Engineer: The target is a recombinase domain-containing protein from Oscillospiraceae, possibly a single domain of it: MSNRYIPYGYKFEAGQPIPHPDESKIVQEIFAHYSAGDSLKVIAEDLTYRQVEYSPGKTSWDKARIKRILENSRYIGSDEYPALISKEQFVAANLKKEQTNTNEYLGHCGQQFGGM

The starting design is a minibinder of 73 residues: SNLSADEKILIIEDISNPLSDIAIKAYKAEKRRLKAEGASEEDFERALRNFEATIETIHRISEALKNYVEANA

This is the structural model for those sequences.
Amino acid sequence: MSNRYIPYGYKFEAGQPIPHPDESKIVQEIFAHYSAGDSLKVIAEDLTYRQVEYSPGKTSWDKARIKRILENSRYIGSDEYPALISKEQFVAANLKKEQTNTNEYLGHCGQQFGGM
Amino acid sequence: SNLSADEKILIIEDISNPLSDIAIKAYKAEKRRLKAEGASEEDFERALRNFEATIETIHRISEALKNYVEANA
Repeated sequence: MSNRYIPYGYKFEAGQPIPHPDESKIVQEIFAHYSAGDSLKVIAEDLTYRQVEYSPGKTSWDKARIKRILENSRYIGSDEYPALISKEQFVAANLKKEQTNTNEYLGHCGQQFGGM
Repeated sequence: SNLSADEKILIIEDISNPLSDIAIKAYKAEKRRLKAEGASEEDFERALRNFEATIETIHRISEALKNYVEANA
């Protein structure tokens, strides 16, 4: 079985998503470390160093993959997906991500665009 | 405008995951219908097989797209 047909952190059991025993813990770590102050880059570098697989044979985590996990609202739980994190953790992480993203944009760009 | 191979792979996942969500919802609805009708174990097994075939199809398409992206990276 190759990599991903449901979100990272879950596996199918008897036709329904359940927490993946290893991946669900990594999802919880990502949210916890981000809320504790780690940057997207630091989290990605840590998972890469630890050789955590996000797909079979693939361990090169980057900021974009961390960001997409943080943005995936399925992790708060629904009829289809069991919760891996609380709604409060999800909201807090995404408020911080938006603040950090704004700071990186302004620092990277070095100027404001005039409406375009 | 130029997307990296990794960015393209993430987009493919963004497309594949909602398809799996739809399949999961449809399968859960089918199970509820079968339960309400007092359906046989064979009917439940067929529903599961149909769901698994759907998920496998989504997987194969997603993997083919990802393999294409990686081969052309």

Where do they meet?

Analyst: The binder's first helix runs past target Arg65, Arg68 and Arg74 toward Phe12, Pro17, Glu80 and Tyr81. Its second helix lies against target Tyr5, Phe12 and Gly15. All structures and binding outcomes here are computed, and none comes from an assay.

Engineer: Call the best design so far the reference, with each variant built on it. What do I24E and K31A do together?

Analyst: They are predicted to weaken binding greatly. In the first helix, binder Ile24 rests against target Phe12, Pro17 and Glu80, while binder Lys31 only grazes target Gln16. The variant cannot be placed reliably. A carboxylate plausibly suits neither those nonpolar rings nor the acidic neighbor, though the edits are not separated.

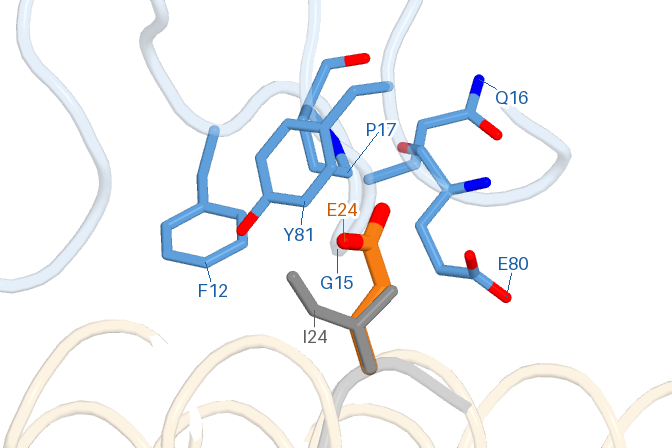
I24E laid onto the earlier pose near target Phe12, Pro17 and Glu80, with the old side chain gray, the new one orange and target residues blue. Each close-up shows one of several predicted models, with close polar atoms joined by dashes; a bond that most other predictions lack is treated as absent in the text.

Engineer: What about I24W with K28Y?

Analyst: This pair is computed to be strongly unfavorable. No dependable pose emerges, so the new contacts are unknown. Tryptophan may be too bulky for the space binder Ile24 fills, but the variant also replaces binder Lys28, which hydrogen-bonds to the backbone of target Asp79.

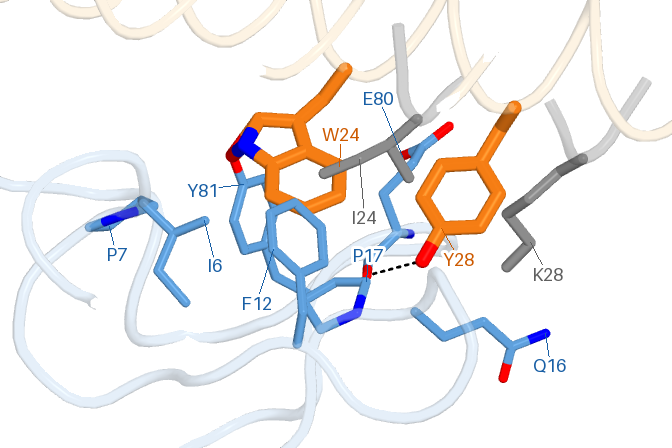
I24W and K28Y with target Phe12, Gln16, Pro17 and Glu80.

Engineer: And E13D with L48I?

Analyst: Binding is predicted to weaken sharply, again without a trustworthy pose. Binder Glu13 forms a salt bridge with target Arg65, whereas Leu48, on the second helix, just brushes target Ala14 and Gly15. Aspartate keeps the charge but is a carbon shorter, so lost reach is one possible cause.

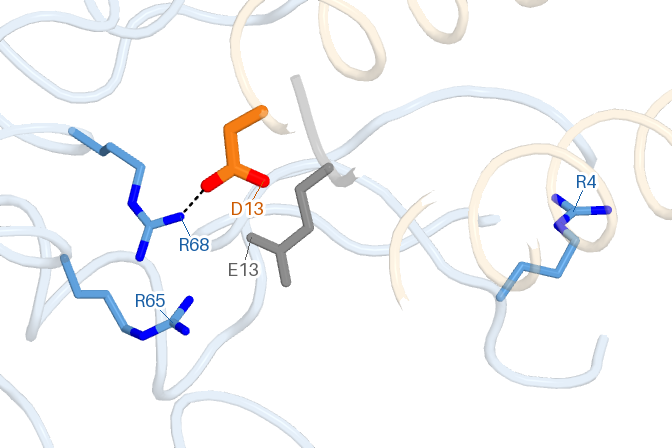
E13D with target Arg4, Arg65 and Arg68.

Engineer: How does N17Q fare alone?

Analyst: It is computed to be favorable and becomes the reference. Binder Asn17, midway along the first helix, touches target Pro7, and glutamine reaches target Ile6 as well. Binder Asp14 also settles against target Arg68. The extra methylene probably lets the same amide chemistry cover more surface.

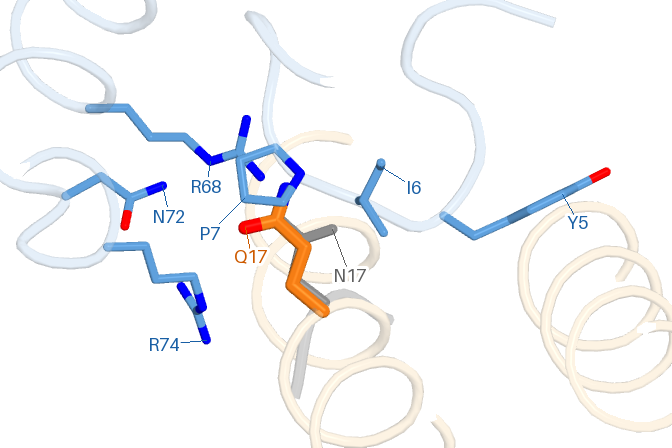
N17Q with target Tyr5, Ile6 and Pro7.

Engineer: What happens with Q17Y at that same position?

Analyst: Predicted binding is essentially unchanged, so the binder keeps Gln17. Tyrosine retains the contacts with target Ile6 and Pro7 and adds target Tyr5. There seems to be room for a ring, but the wider contact brings no evident gain.

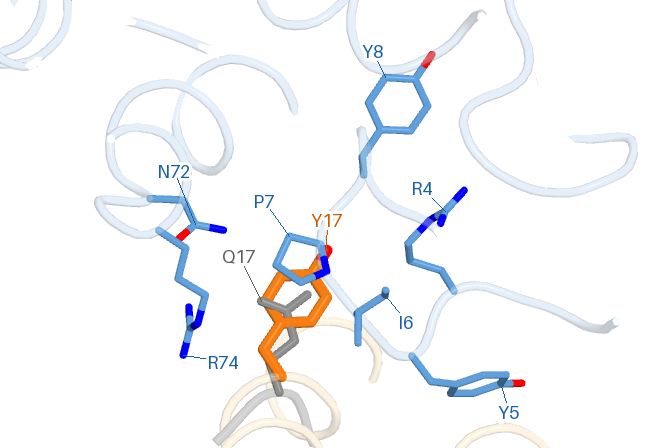
Q17Y with target Tyr5, Ile6, Pro7 and Tyr8.

Engineer: On the second helix, what does S62E do?

Analyst: It is predicted to strengthen binding and is carried forward. Binder Ser62 has no lasting contact with the target. Glutamate lies against target Arg4 and Tyr5 and hydrogen-bonds to the latter's backbone. Its length apparently spans a gap that serine cannot, and a carboxylate is a good acceptor for a backbone NH.

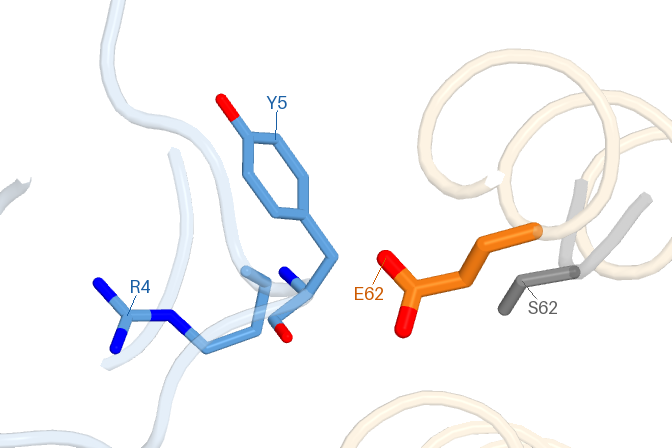
S62E with target Arg4 and Tyr5.

Engineer: How about I55A with H59N?

Analyst: The combination is computed to be unfavorable. Binder Ile55 contacts target Tyr5 and Phe12, and binder His59 contacts target Asn3 and Tyr5. Each smaller replacement keeps only Tyr5. Binder Glu62 also loses its packing and hydrogen bond with that tyrosine, and binder Glu13 leaves target Arg4. Thinner packing may loosen this region, but neither edit can be singled out.

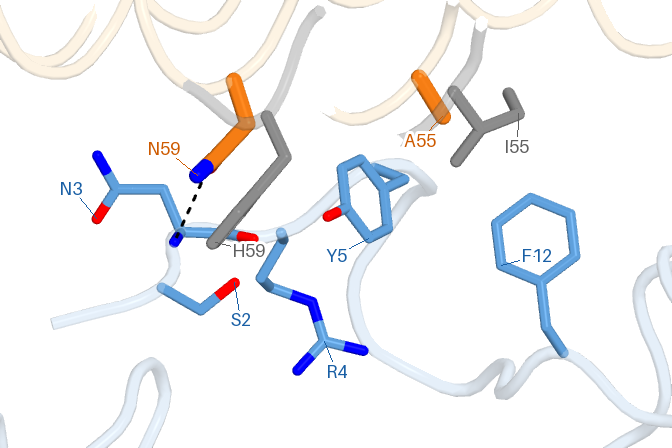
I55A and H59N with target Asn3, Tyr5 and Phe12.

Engineer: What comes of Y27H with L48R?

Analyst: These edits are predicted to weaken binding. Binder Tyr27, on the first helix, lies over target Gly15, which histidine hardly reaches. Arginine at binder position 48 gives up leucine's faint contact with target Ala14 and Gly15 and finds no stable partner. That small, uncharged loop may prefer less polar neighbors.

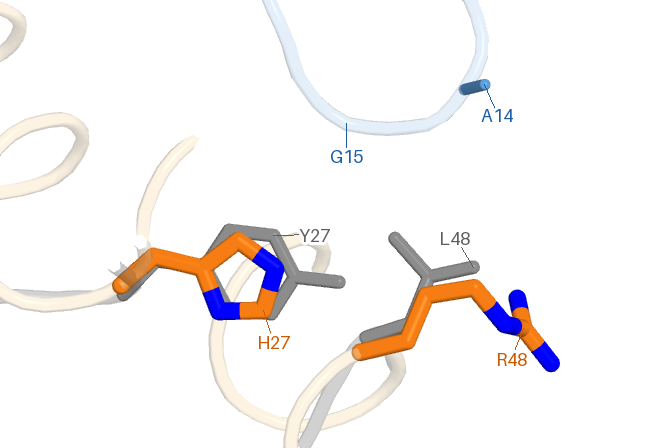
Y27H and L48R with target Ala14 and Gly15.

Engineer: And I11E with H59N?

Analyst: Together they are computed to be favorable, and both enter the reference. The contacts do not explain why. Binder position 11 only skims target Arg68 before and after, binder Asn59 keeps target Tyr5 but loses Asn3, and binder Asp14 stops packing against Arg68. Glutamate might attract the arginine from a distance. Since H59N is tolerated here, I55A looks the likelier cause of the earlier loss.

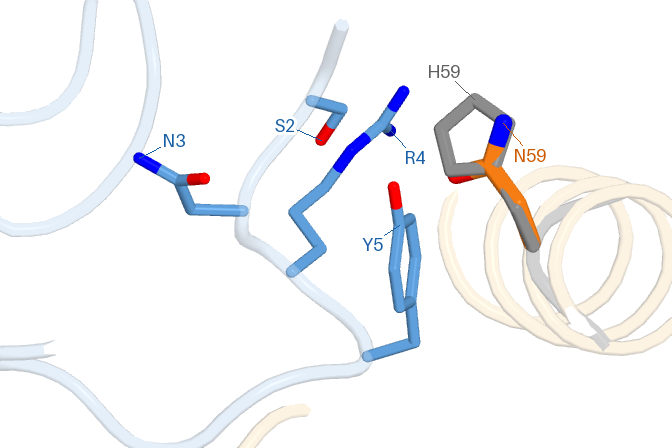
H59N with target Asn3, Arg4 and Tyr5.

Engineer: What is the effect of S16M?

Analyst: It is predicted to weaken binding severely. Binder Ser16, on the first helix, sits at the edge of contact with target Arg4 and Tyr5, and methionine makes no persistent contact. Meanwhile binder Glu62 loses its packing against Arg4 and its bond to the Tyr5 backbone. The larger side chain may disturb how this target loop sits against the helices.

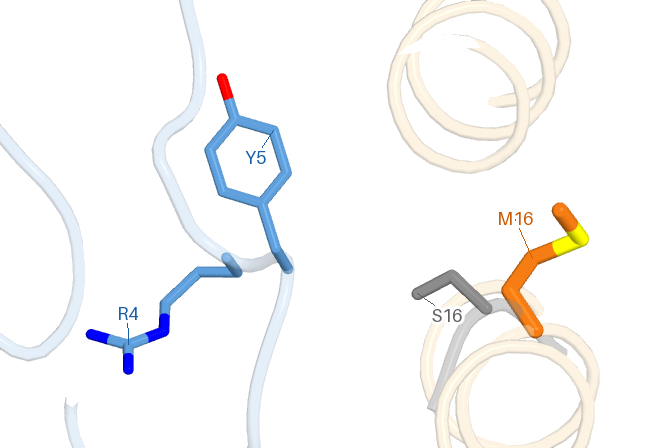
S16M with target Arg4 and Tyr5.

Engineer: And I55M by itself?

Analyst: That edit is computed to be unfavorable. Methionine touches target Tyr5 and Phe12, as isoleucine does. Elsewhere, binder Asp14 regains packing with target Arg68, while binder Asp21 loses packing with target Tyr81. The branched, less flexible isoleucine may fit the aromatic rings better, even with the same partners.

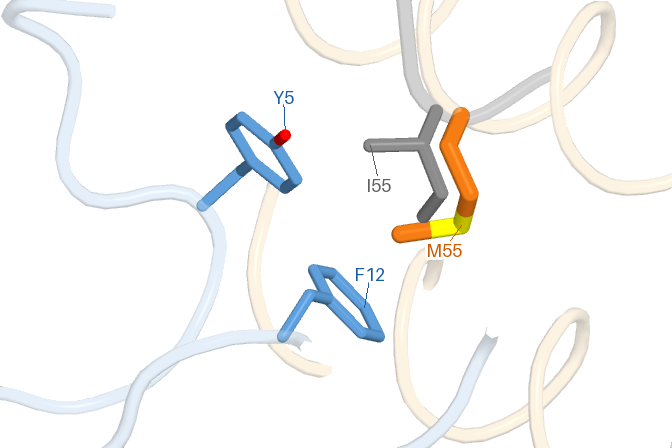
I55M with target Tyr5 and Phe12.

Engineer: What if S16M and I55M are combined?

Analyst: The result is computed to be highly unfavorable, and the reference stands. Binder Met16 still has no regular partner, and binder Met55 now contacts only target Phe12. Binder Glu62 loses the same interactions as with S16M alone, which supports the idea that position 16 affects the seating of the target loop.

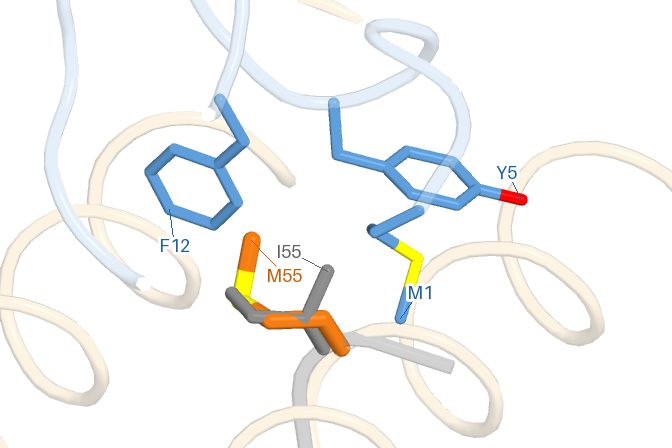
I55M with target Met1, Tyr5 and Phe12.

Engineer: How does E63W do?

Analyst: It is computed to be about neutral and is not kept. Binder Glu63, on the second helix, has no consistent contact in the reference. Tryptophan reaches target Met1 and Asn3, and binder Lys66 also meets Met1. Chain ends are often mobile, which may be why touching this one adds little.

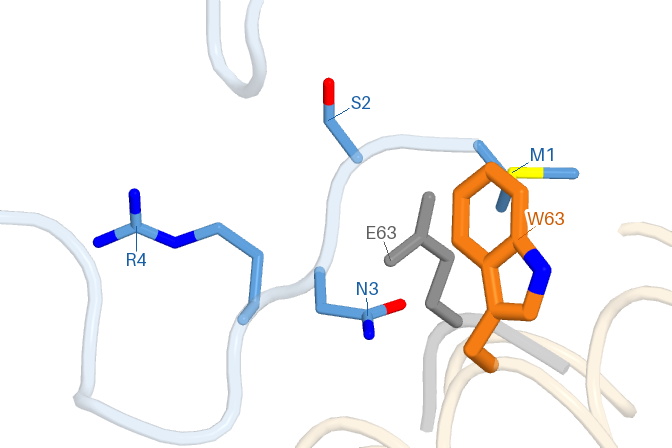
E63W with target Met1, Ser2 and Asn3.

Engineer: What about P18K with F51I?

Analyst: This variant is predicted to strengthen binding and becomes the reference. Binder position 18 only grazes target Arg74 either way, and binder Ile51 touches target Phe12 and Gly15 more lightly than phenylalanine does. Binder Lys28 trades its bond to the target Asp79 backbone for packing against target Glu80. These contacts offer no clear explanation. Removing a proline may steady the first helix, but neither edit is isolated.

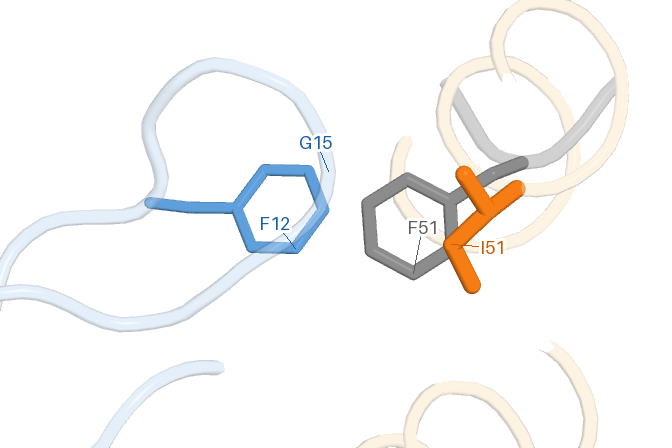
F51I with target Phe12 and Gly15.

Engineer: What do D21K and E62L give?

Analyst: Binding is predicted to weaken drastically, and no reliable pose remains. Binder Asp21, on the first helix, forms a salt bridge with target Arg74 and a hydrogen bond with target Tyr81. Binder Glu62 bonds to the backbone of target Arg4 and Tyr5. Lysine would put like charges together, and a leucine side chain cannot hydrogen-bond, so either could contribute.

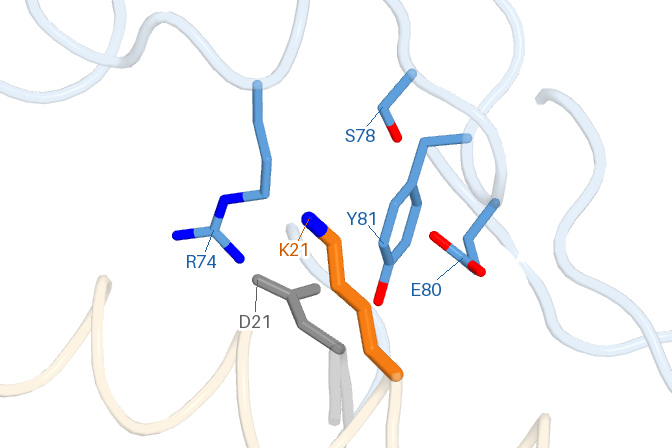
D21K with target Arg74, Glu80 and Tyr81.

Engineer: And L48Y with E63Y?

Analyst: The pair is computed to be unfavorable. Binder Leu48 now rests on target Ala14, and tyrosine extends that to Gly15. Binder position 63 exchanges a glancing contact with target Asn3 for packing against Met1. Binder Lys28 shifts from target Glu80 back to the Asp79 backbone. The cause is unclear, but added aromatic contact is evidently no guarantee of improvement.

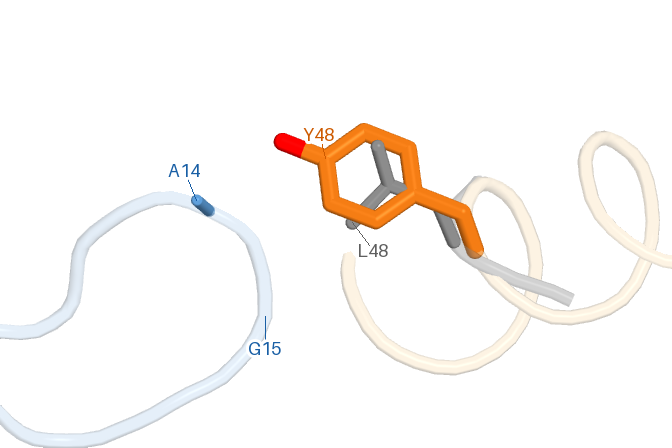
L48Y with target Ala14 and Gly15.

Engineer: What does D21P do on its own?

Analyst: It is predicted to weaken binding greatly. Proline still leans on target Tyr81, but the hydrogen bond to it and the salt bridge with target Arg74 are gone. Binder Lys28 also loses its bond to target Gln16 and its packing with Asp79 and Glu80, bonding instead to the Asp79 backbone. The missing carboxylate is a likely cause, although proline may also distort the helix.

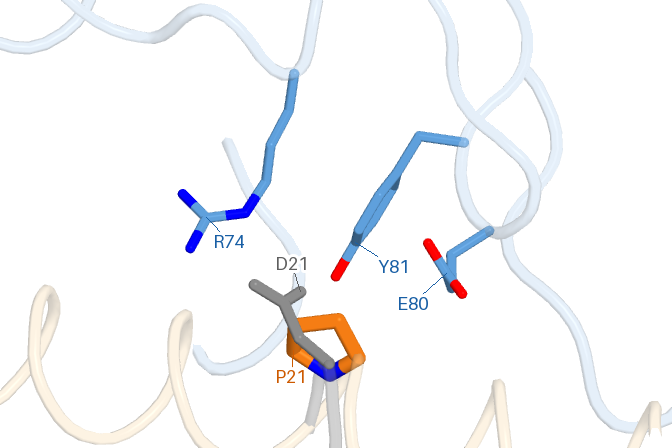
D21P with target Arg74, Glu80 and Tyr81.

Engineer: How do E11A and N59H fare?

Analyst: They are computed to be unfavorable. In the current reference, binder Glu11 makes a salt bridge with target Arg68, which alanine scarcely touches. Binder Asn59 now hydrogen-bonds to target Asn3 and lies against both it and Tyr5, whereas histidine keeps only Tyr5. Binder Glu62 gains packing with that tyrosine, apparently too little to offset the lost polar contacts.

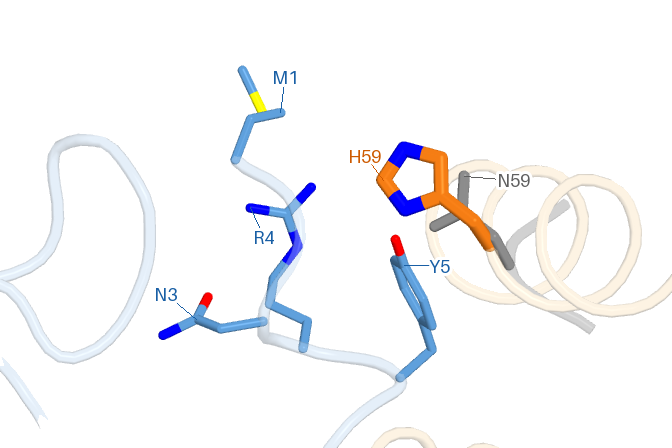
N59H with target Asn3, Arg4 and Tyr5.

Engineer: Which design is best overall?

Analyst: The one carrying I11E, N17Q, P18K, F51I, H59N and S62E: SNLSADEKILEIEDISQKLSDIAIKAYKAEKRRLKAEGASEEDFERALRNIEATIETINRIEEALKNYVEANA

Together these edits are predicted to strengthen binding greatly over the start, and the interface is modelled with confidence.

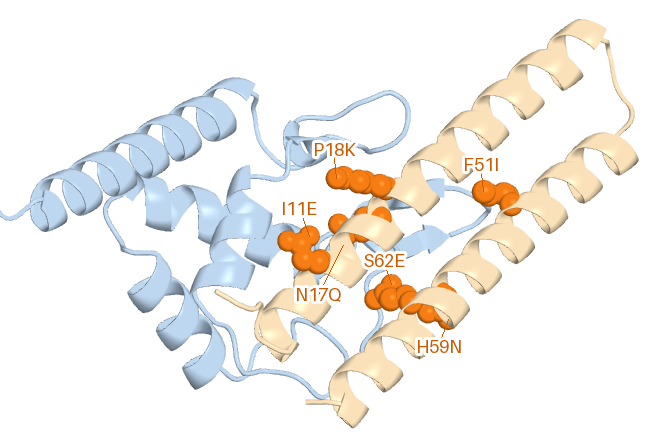
The whole final complex, with the target pale blue, the binder pale orange and side chains that differ from the start as orange spheres.

Engineer: So what does this target want from a binder?

Analyst: The predictions favor acidic side chains facing the target's arginines: binder Glu11 at Arg68, Glu13 at Arg65, and Asp21 at Arg74 and neighboring Tyr81. Along the target loop from Asn3 to Pro7, they favor polar groups that can reach it and hydrogen-bond, namely binder Gln17, Glu62 and probably Asn59. Only the first two are supported by single edits. Around target Phe12, they favor branched nonpolar side chains, as in binder Ile24 and Ile55, with binder Tyr27 and Leu48 covering target Gly15 and Ala14.

They also favor keeping the small serine at binder position 16, and avoiding methionine there or at 55 and proline at 21. Paired edits suggest, less firmly, avoiding charge or great bulk at 24, a shorter acid at 13, a positive charge at 21 and a nonpolar residue at 62. Aromatic rings at binder positions 17 and 63 add contact without any predicted gain in binding.